The surface covered by this binder joins a strand, the face of a helix and neighbouring loops on a putative tRNA/rRNA methyltransferase from Ureaplasma. It mixes hydrophobic side chains with lysines, glutamates and glutamines. The binder, a 72-residue minibinder, meets it with its second and third helices.

Target sequence: MAKTVVLYARICPQESIHTKHLFQSFQKHTDFECVFIDASKPFDVAKEQEYILGFDNIILLFTMNWYNIPWSLSRYFAEVWRTFPFSLENKNVYKVVTTGSNKEHYSKTGEKATGWLPTEFLNNVNGMLKKLRANQKEEFFYHNCVEVNEQKLQAFSDQVITFFKDVK

Starting binder: GFLSFIEKLKGMNPKEKKANVDVYIDYFDTRLWRKLSDLKDKGKISEEEAEKIFLKISKEFEELMQEIKKKL

Predicted starting complex, target first:
């Protein structure tokens, strides 16, 4: 039976209503390990590497801030996943990502468009995952967290949870 | 799949239906670009071709989903 971990990262102390909701949904509706990445202190690299290598599936759950990953997640990657030898060969890595700005900013065309789809702002992460030989799996994006839309958040949460309950 | 999603929509009120359609369109777009990007990385299509195909199919899918929502 495949083992799954959800790694939750956010910029502290900033509250992330939507990403916290998703983290709680995983806790309530799955048997996955759910871990908040506390990057306020240096990581015990060997311990963290041993822990993460115990899983088959890794779900990166985070908010994009100003078109970047959280500094906490960046620190985790730089300290834990960059200290070699280390490999994610035969591991599946998924992303569940929230953004403050709406979808219009994450588009190829349009007055407000940056010219990049949401996944393209994560090309640096994808490059790292390729270096680590991870299997890059599905990504999920929730846009417009500056507004609370309970129906949309519930629909997205249901979509994500349903998808991961089918993952073996 | 898609057909089971459409069946699920039939049981929803208007607010739920709109929310689920919006979420599904975003999901479709993300997967579409991943597939096109994979083809581009393999040299099967150019970056320009991938973007052109993405924009066309993404627009058509959104229009389709809005029509289905209206009829359900």
């Amino acid at each position: 039976m495949a083992k799954t971990v959800v790694l939750y990262a956010r910029i502290c102390p900033q509250e992330s209503i939507h990403t916290k909701h998703l983290f709680q949904s995983f806790q309530k509706h799955t048997d996955f390990e759910c871990v908040f990445i506390d990057a306020s202190k240096p990581f015990d690299v060997a311990k963290e590497q041993e822990y993460i290598l115990g899983f088959d599936n890794i779900i990166l759950l985070f908010t994009m801030n100003w078109y970047n990953i959280p500094w906490s997640l960046s620190r985790y990657f730089a300290e834990v996943w960059r200290t070699f030898p280390f490999s994610l060969e035969n591991k599946n890595v998924y992303k569940v990502v929230t953004t403050g700005s709406n979808k219009e900013h994450y588009s190829k065309t349009g007055e407000k468009a940056t010219g990049w789809l949401p996944t393209e702002f994560l090309n640096n992460v994808n490059g790292m995952l390729k270096k680590l030989r991870a299997n890059q799996k599905e990504e999920f994006f929730y846009h417009n967290c500056v507004e609370v839309n309970e129906q949309k958040l519930q629909a997205f949460s249901d979509q994500v949870i349903t998808f991961f309950k089918d993952v073996k | 799949g898609f057909l089971s999603f459409i069946e699920k929509l039939k049981g929803m009120n208007p607010k739920e239906k709109k929310a689920n359609v919006d979420v599904y369109i975003d999901y479709f777009d993300t997967r579409l670009w991943r597939k096109l990007s994979d083809l581009k990385d393999k040299g099967k299509i150019s970056e320009e071709e991938a973007e052109k195909i993405f924009l066309k199919i993404s627009k058509e899918f959104e229009e389709l989903m809005q029509e289905i929502k209206k009829k359900l």

All structures and binding effects here are computed, not measured. Each mutant is made from and compared with the template, the best design so far, which is initially the starting binder. Mutations are always in the binder, and residues numbered above 72 belong to the target.

## Positions 30, 33 and 51

Does T30M/W33F/E51D raise, lower or preserve binding? It is predicted to lower it sharply. On helix 2, M30 trades target E139 for P118, and the smaller F33 ring trades K108 for T119. On helix 3, D51 keeps its salt bridge to K108 but stops packing against it, as does L55. Uncovering this lysine may be costly, though no single mutation can be blamed.

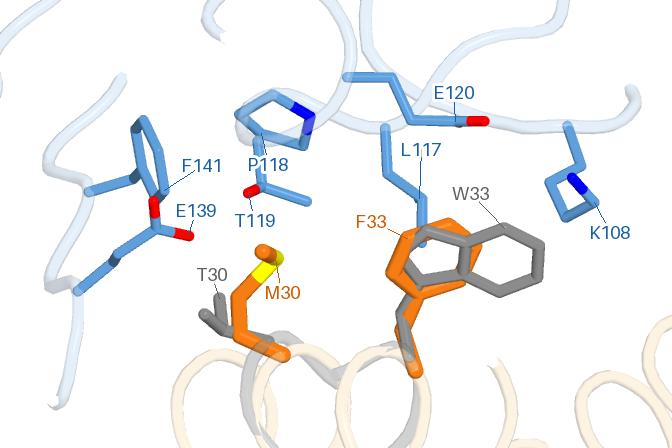
W33F and T30M near target K108, L117 and F141, with old side chains gray, new ones orange and target residues blue. Each close-up shows one of several predicted models, with close polar atoms joined by dashes; the text counts only contacts that most of the models share.

## Position 69

Is K69L likely to make the binder stickier? No, predicted binding is about the same. Neither side chain at this helix 3 position makes lasting contact with the target, and the template stays.

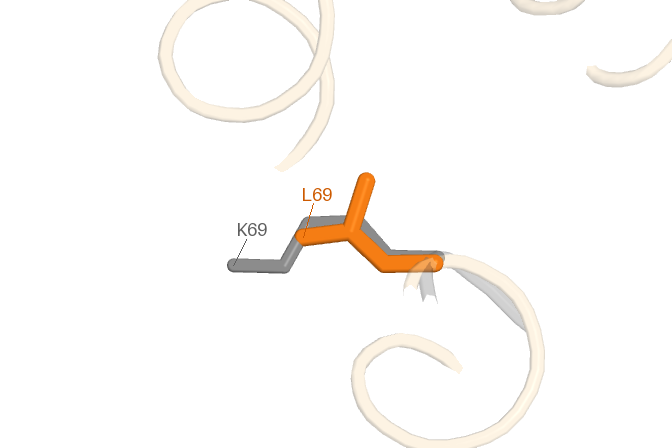
K69L, with no target residue close enough to draw.

## Positions 30, 34 and 55

Will the target be bound less tightly after T30V/R34N/L55E? Yes, the prediction is weaker binding. R34 forms a salt bridge with target E139 and hydrogen-bonds to the backbone of Q136 and K137. The shorter, neutral asparagine manages only a hydrogen bond to E139, a plausible cause. V30 keeps threonine's partners, while E55 only grazes K108 and T109.

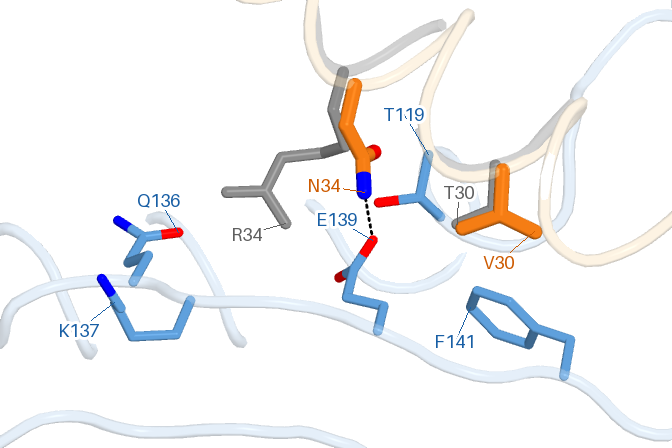
R34N and T30V near target Q136, K137, E139 and F141.

## Positions 22, 55 and 69

Does D22E/L55E/K69L strengthen, weaken or preserve binding? It is predicted to preserve it. The longer E22 reaches from helix 2 to form a salt bridge with target K152, while E55 gives up leucine's packing on K108. These effects may cancel, or both may be small.

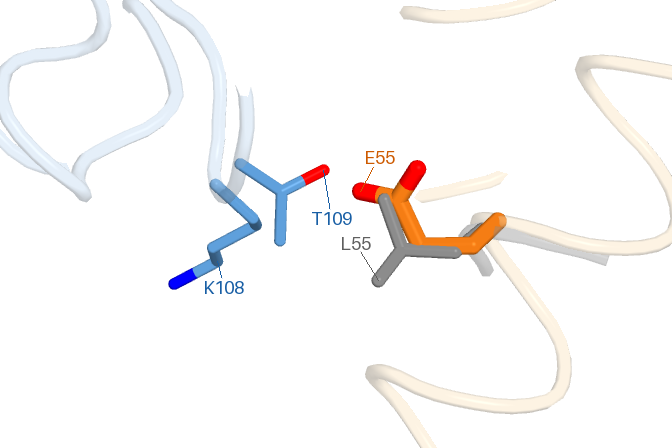
L55E beside target K108 and T109.

## Positions 30, 34 and 53

Should T30V/R34H/I53L make a stickier binder? No, computed binding hardly changes. H34 loses arginine's salt bridge and backbone bonds but rests against target T119 and E139 and hydrogen-bonds to both, which may partly compensate. V30 stays on F141, and position 53 lies off the interface.

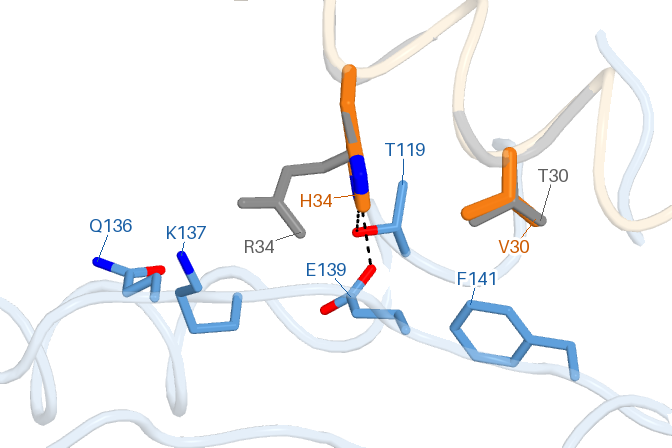
R34H and T30V near target T119, E139 and F141.

## Positions 19, 26 and 55

Will A19F/D26L/L55F loosen the binder's hold? Yes, predicted binding is far weaker. No reliable bound arrangement emerges, so only the old contacts offer clues. A19 sits against target Q151 and K152, where a ring may not fit, and leucine cannot replace the salt bridge from D26 to K103. F55 adds bulk where leucine touched K108.

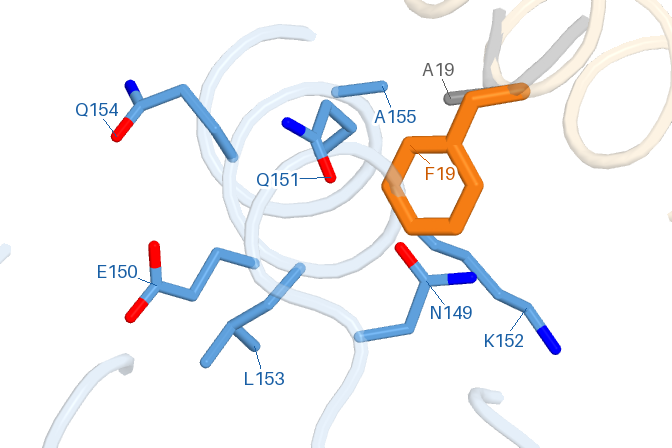
A19F laid onto the template's pose, near target Q151, K152 and A155.

## Tyrosine at 54

Does F54Y raise, lower or preserve affinity? It raises predicted affinity, and this mutant becomes the template. The helix 3 ring still lies against target L117 and now meets K108 too. Tyrosine's hydroxyl plausibly suits this border between a hydrophobic residue and a charged one.

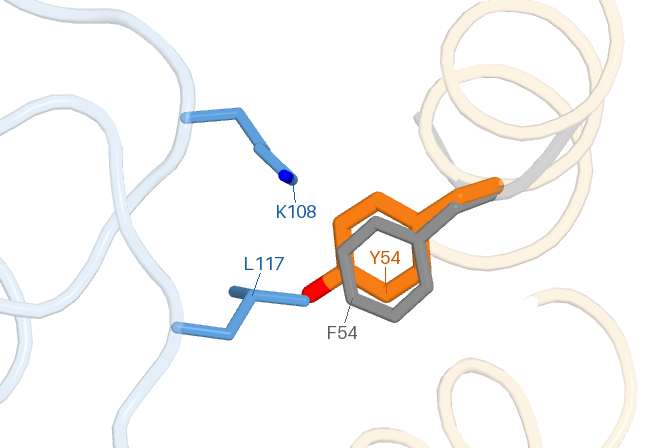
F54Y beside target K108 and L117.

## Tryptophan at 54

Is Y54W likely to make the binder stickier? No, it is predicted to be less sticky. Tryptophan touches the same target residues, K108 and L117, so the contacts do not explain the loss. Its larger ring may simply fit less well.

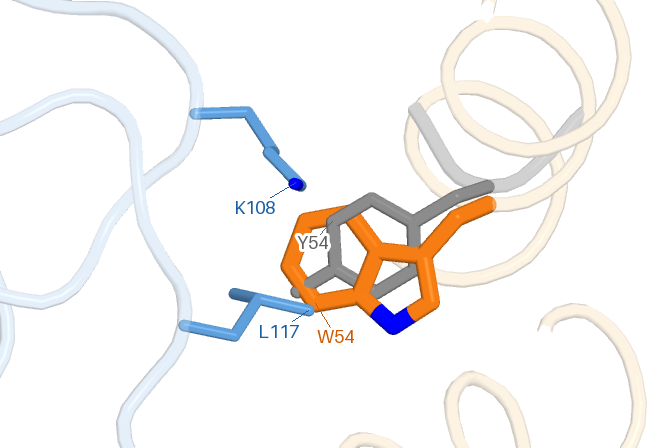
Y54W beside target K108 and L117.

## Positions 51, 54 and 55

Will the target be held less tightly after E51K/Y54F/L55A? Yes, far less tightly in the prediction. K51 loses the salt bridge to target K108 and now carries the same charge. F54 also lets go of K108, undoing the earlier gain, and A55 loses leucine's contact with T109. Helix 3 thus seems to release this loop.

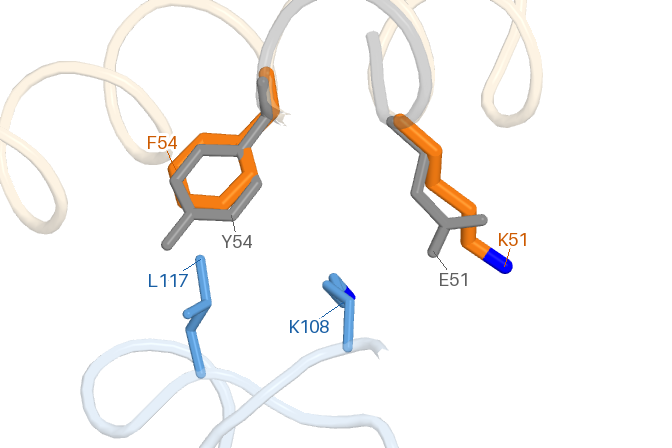
Y54F and E51K near target K108 and L117.

## Position 16

Does E16Q improve, reduce or maintain binding? It maintains predicted binding, so the template is unchanged. Both side chains merely brush target Q151 from helix 2, suggesting that charge matters little here.

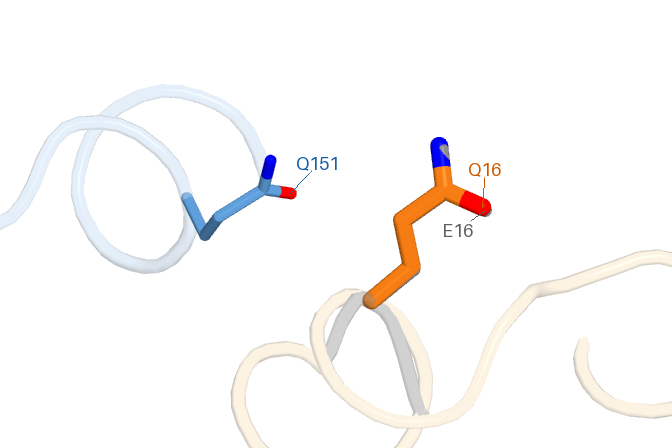
E16Q beside target Q151.

## Positions 19, 23 and 27

Would A19S/V23E/Y27H make the binder stickier? No, predicted binding falls steeply, and the binder cannot be placed with confidence. In the template, these residues line the target helix, with V23 against A155, F156 and Q159, and Y27 also reaching F140 on the strand. Burying a charge at 23 is probably costly, though all three mutations could contribute.

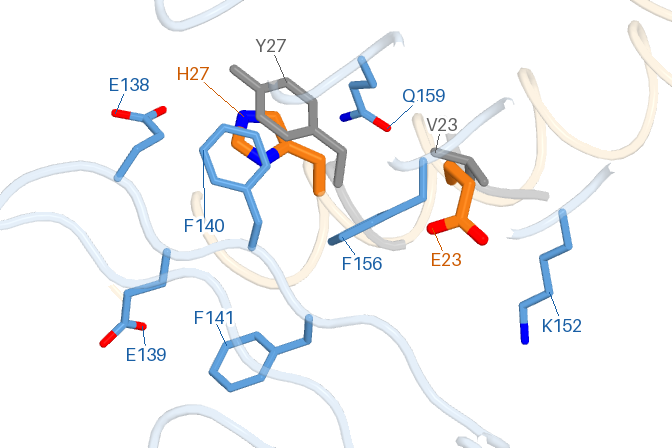
V23E and Y27H with target F140, F156 and Q159.

## Positions 19, 27 and 54

Will binding be looser after A19T/Y27G/Y54F? Yes, it is computed to be much looser. T19 keeps alanine's partners, but glycine leaves nothing at 27 to cover target F140 and may destabilize helix 2. F54 again loses K108. New hydrogen bonds from binder K8 and N20 apparently cannot compensate.

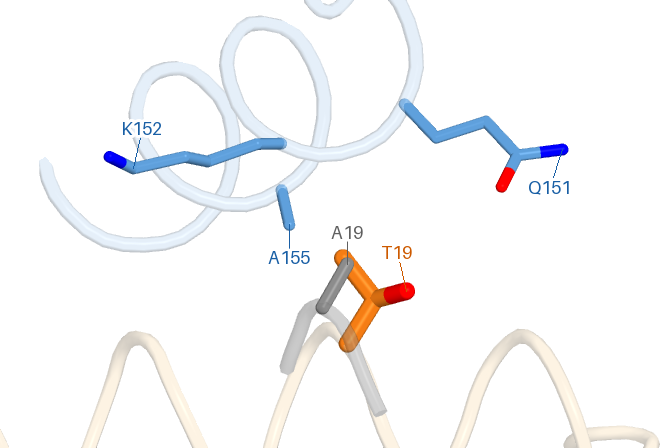
A19T near target Q151, K152 and A155.

## Positions 16, 27 and 30

Does E16Q/Y27I/T30V raise, lower or preserve binding? It raises predicted binding, and all three mutations enter the template. I27 keeps target F140 but leaves Q159, which now hydrogen-bonds to binder N20, perhaps because the ring is out of the way. V30 offers E139 and F141 a methyl in place of a hydroxyl. Since E16Q alone changes little, the other two are likelier contributors.

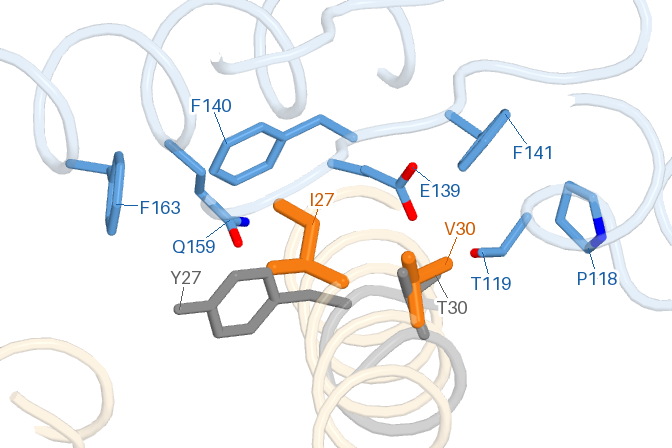
T30V and Y27I near target E139, F140, F141 and Q159.

## Position 48

Is E48K likely to add stickiness? No, binding is expected to stay about level. This helix 3 position has no stable target partner with either charge, and E48 remains.

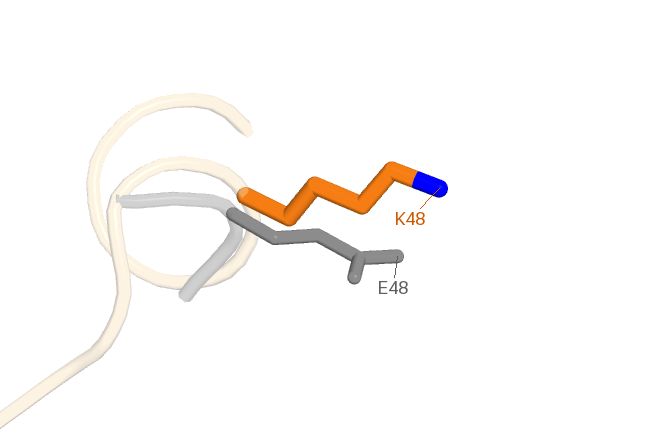
E48K, with no target residue near enough to show.

## Position 23

Will the target be bound less tightly after V23L? Yes, the predicted loss is large. Leucine still touches target A155 and F156 but loses Q159, and binder A19, N20 and Y24 also lose packing along that helix. The longer side chain may wedge the two helices apart.

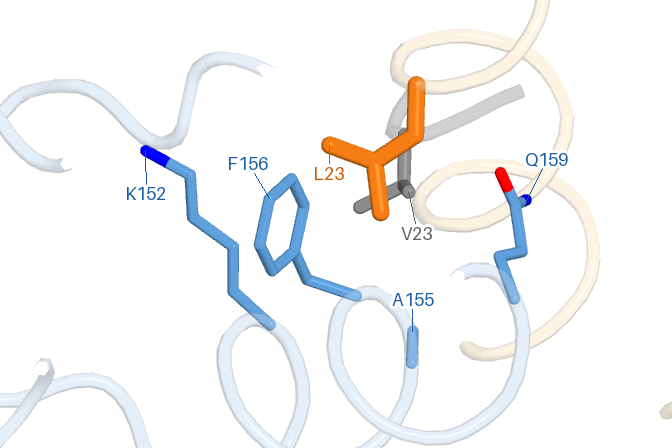
V23L near target A155, F156 and Q159.

## Positions 6, 22 and 64

Does I6V/D22E/L64K strengthen, weaken or preserve binding? It strengthens predicted binding and becomes the template. These positions, one on each helix, make no persistent target contact before or after, and even the E22 salt bridge seen earlier is absent. The contacts leave this gain unexplained.

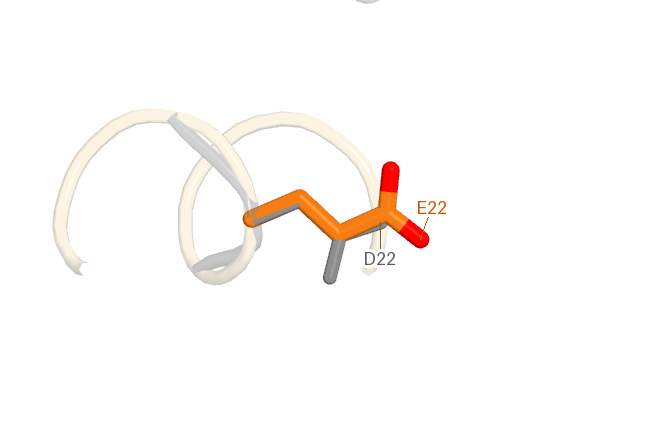
D22E, with no target residue within drawing range.

## Positions 27, 33 and 34

Should I27Q/W33R/R34Y make the binder stickier? No, it is modelled as far less sticky. Q27 leaves target F140 for F156 and the F141 backbone. R33 retains only L117 from tryptophan's broad footprint, and Y34 touches T119 instead of bonding to Q136 and E139. The binder shifts, and its D29 loses a salt bridge to K103, suggesting that the replaced residues together hold helix 2 in place.

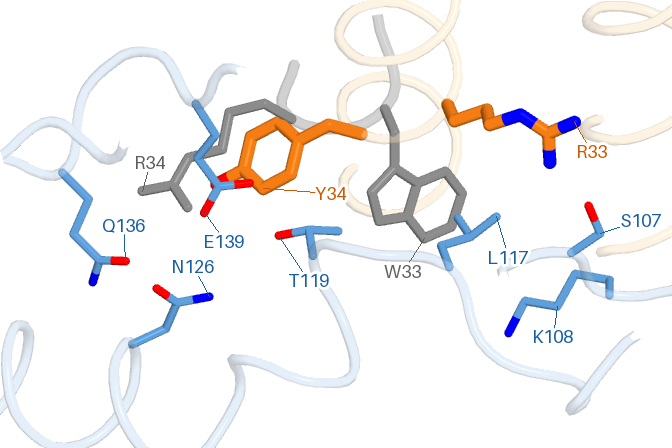
R34Y and W33R near target L117, T119, Q136 and E139.

## Position 30

Will V30T loosen the hold on the target? Yes, predicted binding is weaker, so valine stays. Both residues lie against target E139 and F141 and have similar shapes. This isolated swap suggests that a methyl suits the spot beside the F141 ring better than a hydroxyl does.

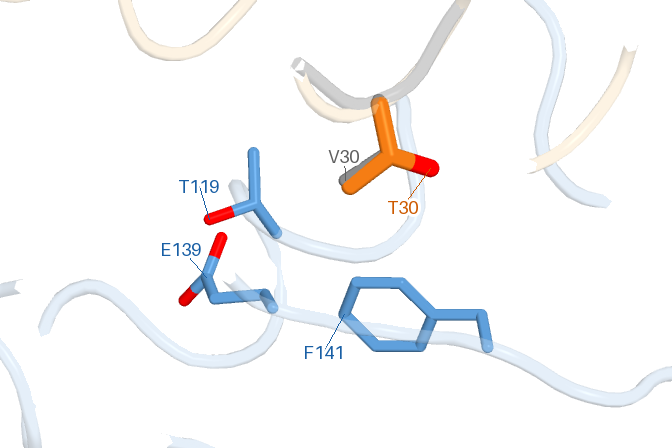
V30T near target T119, E139 and F141.

## What the target favors

The best design is I6V/E16Q/D22E/Y27I/T30V/F54Y/L64K, which is predicted to bind far better than the starting binder, with a confidently modelled interface.

Its sequence: GFLSFVEKLKGMNPKQKKANVEVYIDIFDVRLWRKLSDLKDKGKISEEEAEKIYLKISKEFEEKMQEIKKKL

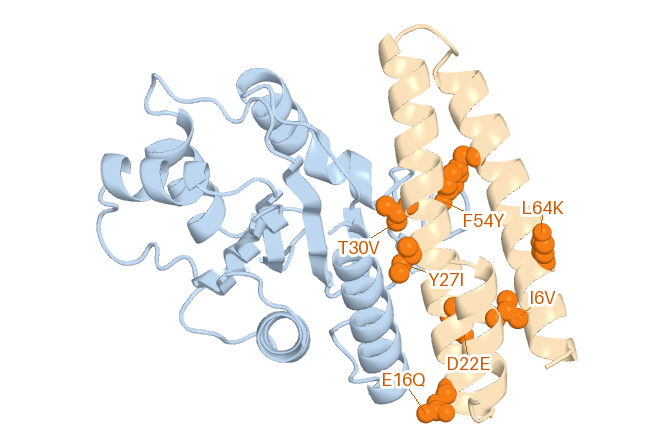
The final complex, with the target pale blue, the binder pale orange and side chains that differ from the start as orange spheres.

The predictions favor compact hydrophobic side chains along binder helix 2: V23 against target A155 and F156, I27 against F140, and V30 against F141. A small A19 and a broad W33 flank this row, although both are tested only alongside other mutations. Polar contacts surround it in the model, with N20 bonding to Q159, D26 and D29 pairing with K103, R31 with E138, and R34 with E139. On helix 3, the predictions favor an acid at 51 facing target K108, and tyrosine over phenylalanine or tryptophan at 54, beside L117.

Single mutations argue against leucine at 23, threonine at 30 and tryptophan at 54. Combined mutants suggest, less directly, avoiding bulk at 19, charge at 23, glycine or polar replacements at 27, and removal of W33 or the salt bridges to K103 and K108. Changes of charge at 16, 48 and 69 make little difference to predicted binding.